Q: A phenylalanine in a loop of the target, 2-aminomuconate deaminase, meets several side chains of this nanobody binder.

Target: MTSSNLQRELINPAGSEILYDNYHFSQGVKVGSSIWVSGQVGLNNNFQPADGIVAQTRIAFQSIESILKEAGATMADIVELTSFHIDLHGEIEAFSAVKDEYVARNYPAWTAVGVTQLAVPGLLVEIRAVAVLGSGKE

Starting binder: EVQLVESGGGLVQPGRSLTLSCAASGFTVSDYFMGWYRQAPGKQRELVAAILGNSTYYADSVKGRFTISRDNAKNSIYLQMNSLRPEDTALYYCARHDMFDKIGNFVWGQGTQVTVSS

What surrounds it?

A: That is target Phe47, flanked by Asn46 and Gln48. The site also includes helical Ile18, Asp21, Asn22 and Tyr23, and loop residues Gly15 and Ala119 to Pro121. All structures and binding outcomes here are computed rather than measured. Mutations are in the binder, numbered sequentially rather than by an antibody scheme, and each is made on the best design so far, the working design.

Q: Phe100 in CDR3 rests against target Tyr23, Ala119 and Val120. How would you describe the impact of Phe100Ile on binding?

A: Negative, the prediction says. No reliable pose emerges. The smaller, branched isoleucine probably cannot span this hydrophobic patch as the ring does.

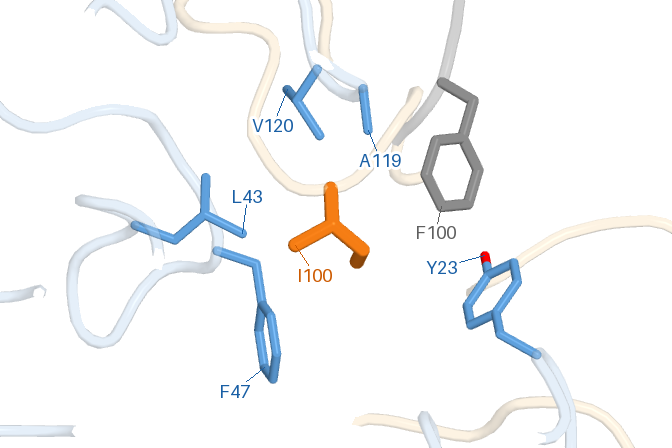
Phe100Ile laid onto the working design's pose, with the old side chain gray, the new orange, and target residues including Tyr23, Ala119 and Val120 blue. Only one of the repeated predictions is pictured each time, with dashes for its possible hydrogen bonds; the text goes by what most predictions agree on, which may be fewer bonds.

Q: Ser55 in CDR2 touches target Ile18 and hydrogen-bonds to Asp21. Is binding lower or higher after Ser55Ala?

A: Lower, as modelled, with the binder's placement uncertain. Alanine lacks the hydroxyl that presumably suits the aspartate.

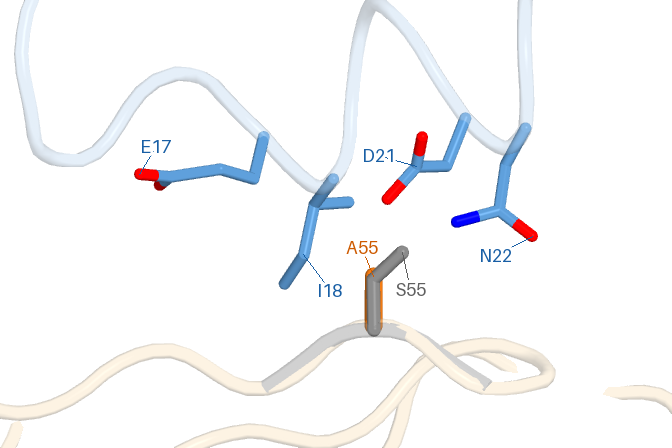
Ser55Ala overlaid on the working design's pose, beside target Ile18 and Asp21.

Q: Leu52 in CDR2 contacts target Ile18, Asn22 and Tyr23, and its backbone hydrogen-bonds to Asn22. How does Leu52Thr stack up against the working design?

A: Behind it in predicted binding, without a dependable pose. Threonine may be too short and polar for this helical surface.

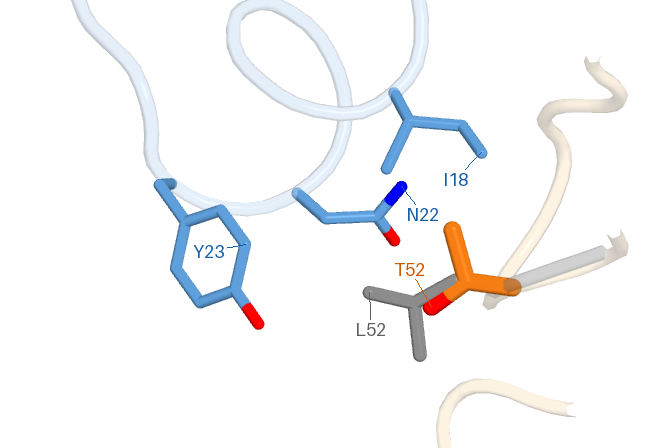
Leu52Thr overlaid on the working design's pose, beside target Ile18, Asn22 and Tyr23.

Q: Tyr57 in CDR2 lies against target Gly15. Is the Tyr57Gly variant worse at binding than the working design?

A: Yes, it is predicted to be worse, and its contacts are unresolved. A target glycine lets a ring approach the backbone closely, and removing the ring likely forfeits that fit.

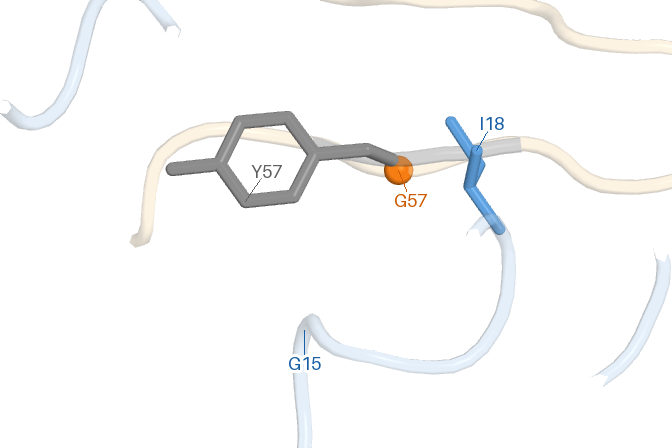
Tyr57Gly overlaid on the working design's pose, beside target Gly15 and Ile18.

Q: Phe106 in CDR3 leans on target Gln48. What impact does Phe106Tyr have on binding?

A: A negative one is expected, with no clear docking arrangement. The added hydroxyl might be awkward to bury, but the contacts do not settle the cause.

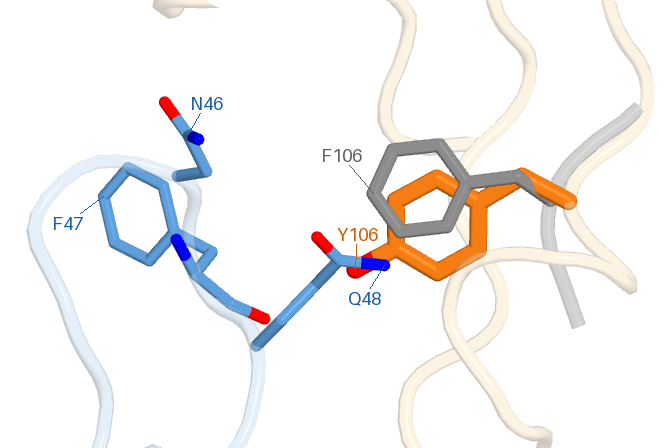
Phe106Tyr overlaid on the working design's pose, beside target Asn46, Phe47 and Gln48.

Q: Phe33 in CDR1 bridges target Ile18 and Phe47. Is binding lower or higher after Phe33Ile?

A: Lower, by prediction, and the pose is doubtful. Isoleucine is hydrophobic too, so the ring's reach and flat shape probably matter.

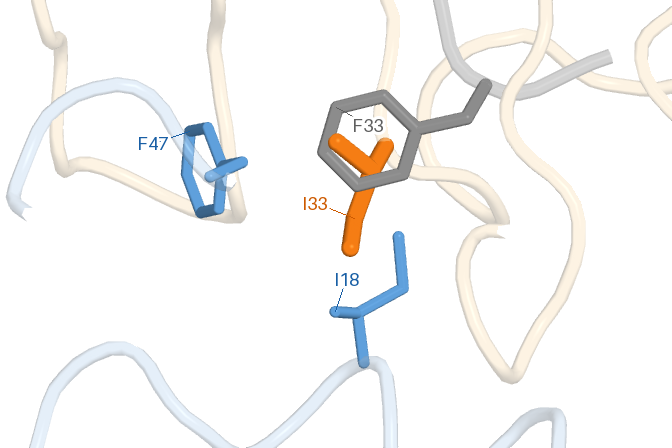
Phe33Ile with target Ile18 and Phe47.

Q: Met99 in CDR3 nestles against target Tyr23 and Phe47. How does Met99Arg compare with the working design?

A: It falls behind in the modelling, with no trustworthy interface. A charged group is likely costly to bury in this aromatic patch.

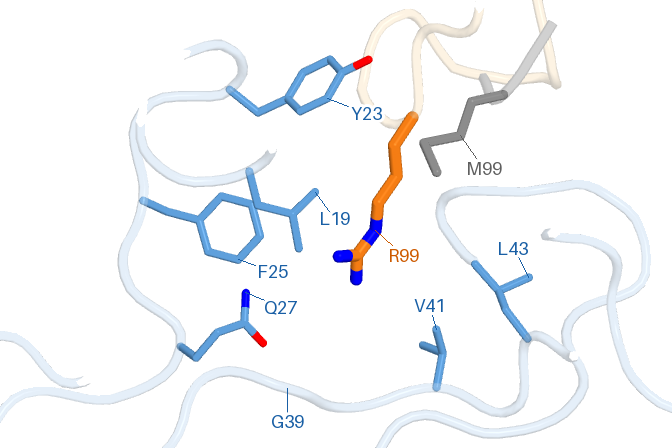
Met99Arg with target residues including Leu19, Tyr23 and Phe25.

Q: Ala50 in CDR2 only grazes target Ile18. Does the Ala50Gly variant bind worse?

A: Yes, according to the prediction, which cannot place it securely. So light a contact explains little, though glycine may loosen the local backbone.

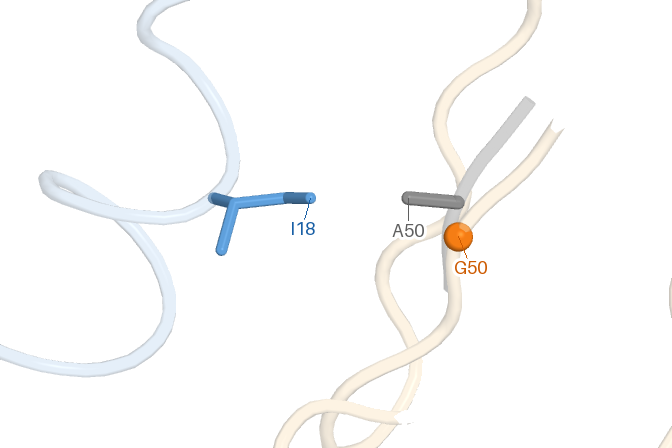
Ala50Gly with target Ile18.

Q: Back at binder Phe33, which touches target Ile18 and Phe47, how would you describe the impact of Phe33Pro?

A: Negative for predicted binding, with no settled pose. Like isoleucine, proline probably cannot replace the aromatic surface, and it may also strain the backbone.

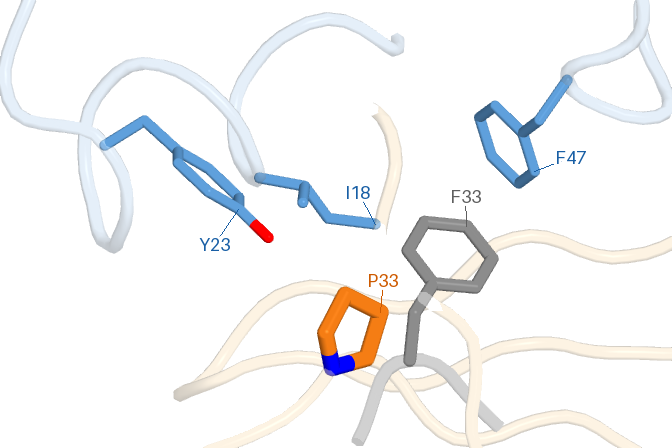
Phe33Pro with target Ile18, Tyr23 and Phe47.

Q: Ser55Gly replaces the serine that meets target Ile18 and Asp21. Is binding lower or higher?

A: Computed binding is lower, and the geometry is uncertain. Glycine and alanine both remove the hydroxyl, suggesting that its hydrogen bond to the aspartate matters.

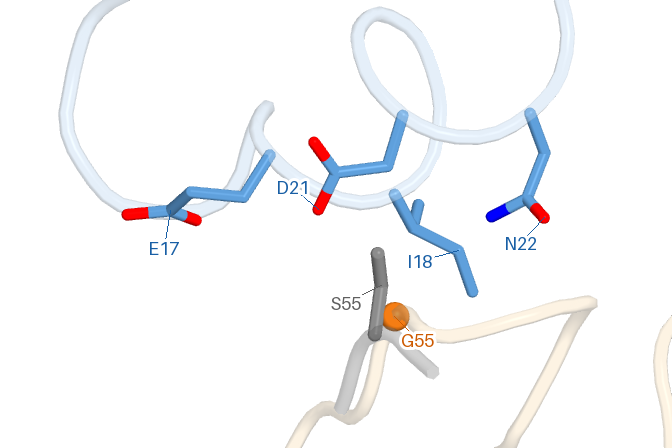
Ser55Gly with target Glu17, Ile18, Asp21 and Asn22.

Q: Lys102 in CDR3 just brushes target Pro121. How does Lys102Trp stack up against the working design?

A: Behind it, as predicted without a convincing pose. The bulky ring might disturb CDR3, but the faint original contact offers no real explanation.

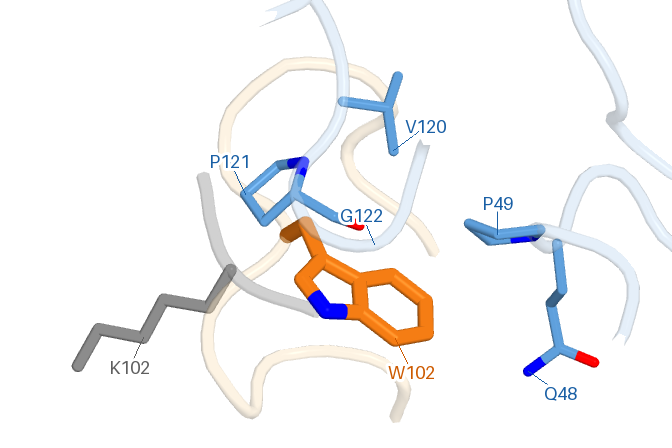
Lys102Trp with target residues including Gln48, Val120 and Pro121.

Q: Leu52Pro replaces the leucine against target Ile18, Asn22 and Tyr23. Is this variant worse at binding?

A: Yes, it is modelled as worse, and its placement is unclear. As with threonine, losing leucine's reach is a plausible cause, and proline could also reshape CDR2.

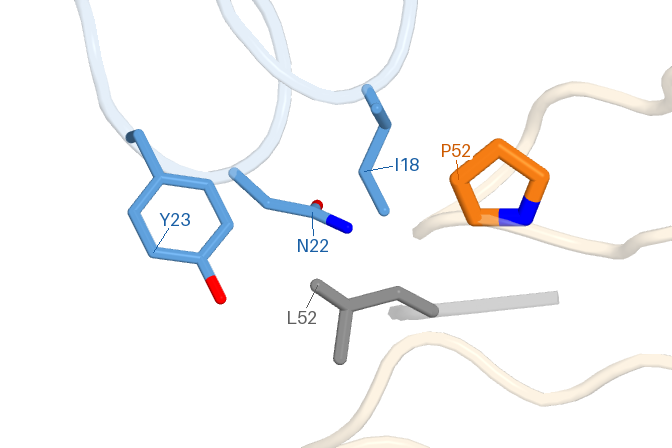
Leu52Pro with target Ile18, Asn22 and Tyr23.

Q: Met99Leu changes the methionine against target Tyr23 and Phe47. What is its impact on binding?

A: Positive, the prediction says, so this becomes the working design. Leu99 touches the same target rings. Unlike arginine it stays nonpolar, and being less flexible than methionine, it may give up less freedom on binding.

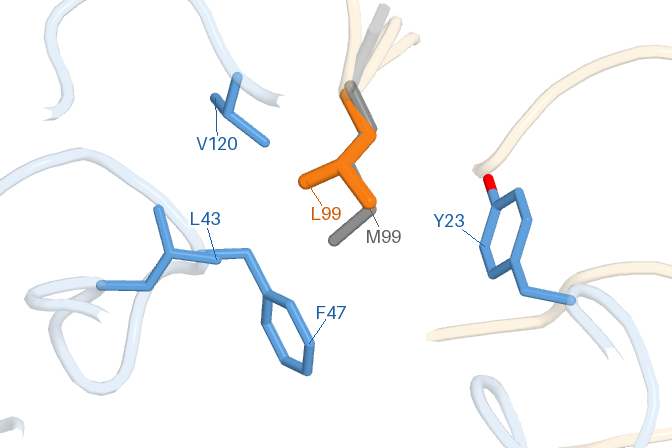
Met99Leu with target Tyr23, Leu43, Phe47 and Val120.

Q: Ile103 in CDR3 scarcely reaches target Pro121. Is binding lower or higher after Ile103Asp?

A: Higher, as computed, and the mutation joins Met99Leu in the working design. Asp103 makes no persistent target contact, so contacts do not explain the gain. Perhaps a charged residue suits a position facing water.

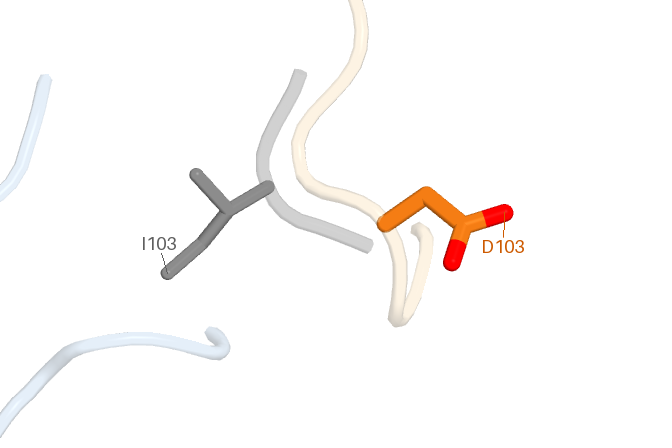
Ile103Asp, with the previous binder laid onto the new pose and no target residue near enough to draw.

Q: His97 in CDR3 presses against target Phe47 and hydrogen-bonds to its backbone. How does His97Ile compare with the working design?

A: Far ahead in predicted binding, so it is carried forward too. Ile97 loses the hydrogen bond and only skims target Phe47, while binder Leu99 loses its packing against target Tyr23. Those losses cannot explain the gain. Possibly burying histidine costs more than its bond repays, or isoleucine better supports CDR3.

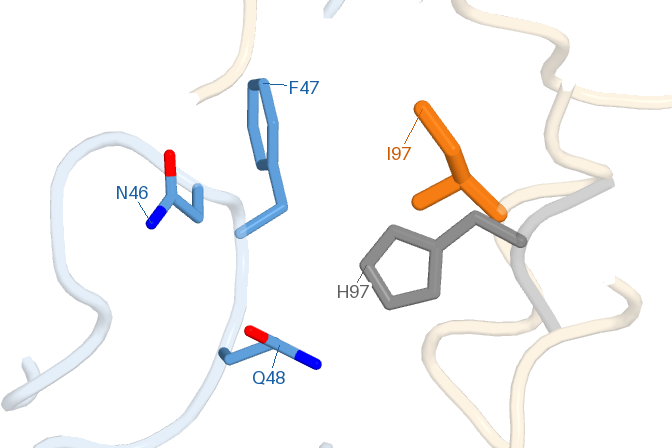
His97Ile with target Asn46, Phe47 and Gln48.

Q: Ile97Gln replaces that isoleucine, with its light touch on target Phe47. Is this variant worse at binding than the working design?

A: Yes, it is predicted to be far worse, so Ile97 stays. Gln97 restores the hydrogen bond to the backbone of target Phe47. Both polar residues make that bond and trail isoleucine badly, suggesting that nonpolar character matters more here.

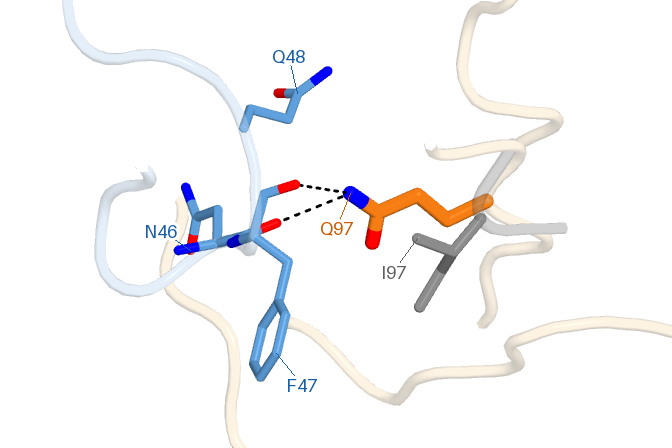
Ile97Gln with target Asn46, Phe47 and Gln48.

Q: Which design comes out best overall?

A: The one combining His97Ile, Met99Leu and Ile103Asp. It is predicted to bind far better than the start, with a confidently modelled interface.

Final binder: EVQLVESGGGLVQPGRSLTLSCAASGFTVSDYFMGWYRQAPGKQRELVAAILGNSTYYADSVKGRFTISRDNAKNSIYLQMNSLRPEDTALYYCARIDLFDKDGNFVWGQGTQVTVSS

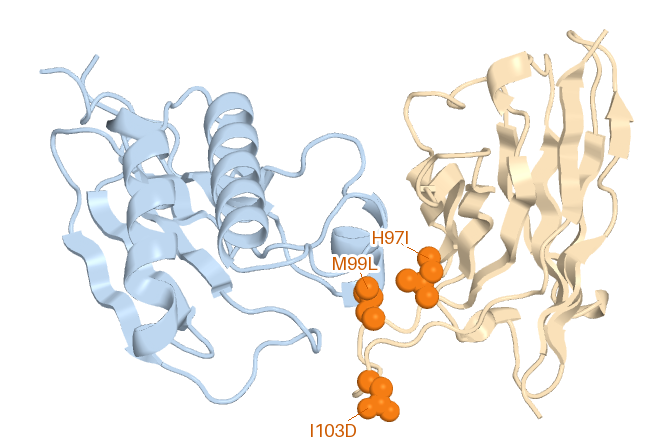
The final complex, with the target pale blue, the binder pale orange, and the side chains changed by His97Ile, Met99Leu and Ile103Asp as orange spheres.

Q: What does this target want from a binder?

A: The predictions favor hydrophobic cover for target Phe47 from binder Phe33, Leu47 and Leu99. The target's helical patch takes binder Leu52, with the Ser55 hydroxyl bonding to target Asp21. Binder rings are favored nearby: Tyr57 on target Gly15, Phe106 on target Gln48, and Phe100 across target Tyr23, Ala119 and Val120. In the binder's framework, Tyr37 and the backbones of Arg45 and Leu47 hydrogen-bond with target Asn46, though no variant tests them.

Within CDR3, the predictions prefer isoleucine at 97, leucine at 99 and aspartate at 103. They disfavor shrinking the binder's contact rings, replacing Leu52 with threonine or proline, and removing the Ser55 hydroxyl. They also argue against glycine at 50, arginine at 99, tryptophan at 102 and tyrosine at 106, and against histidine or glutamine at 97, even though each offers the target a hydrogen bond.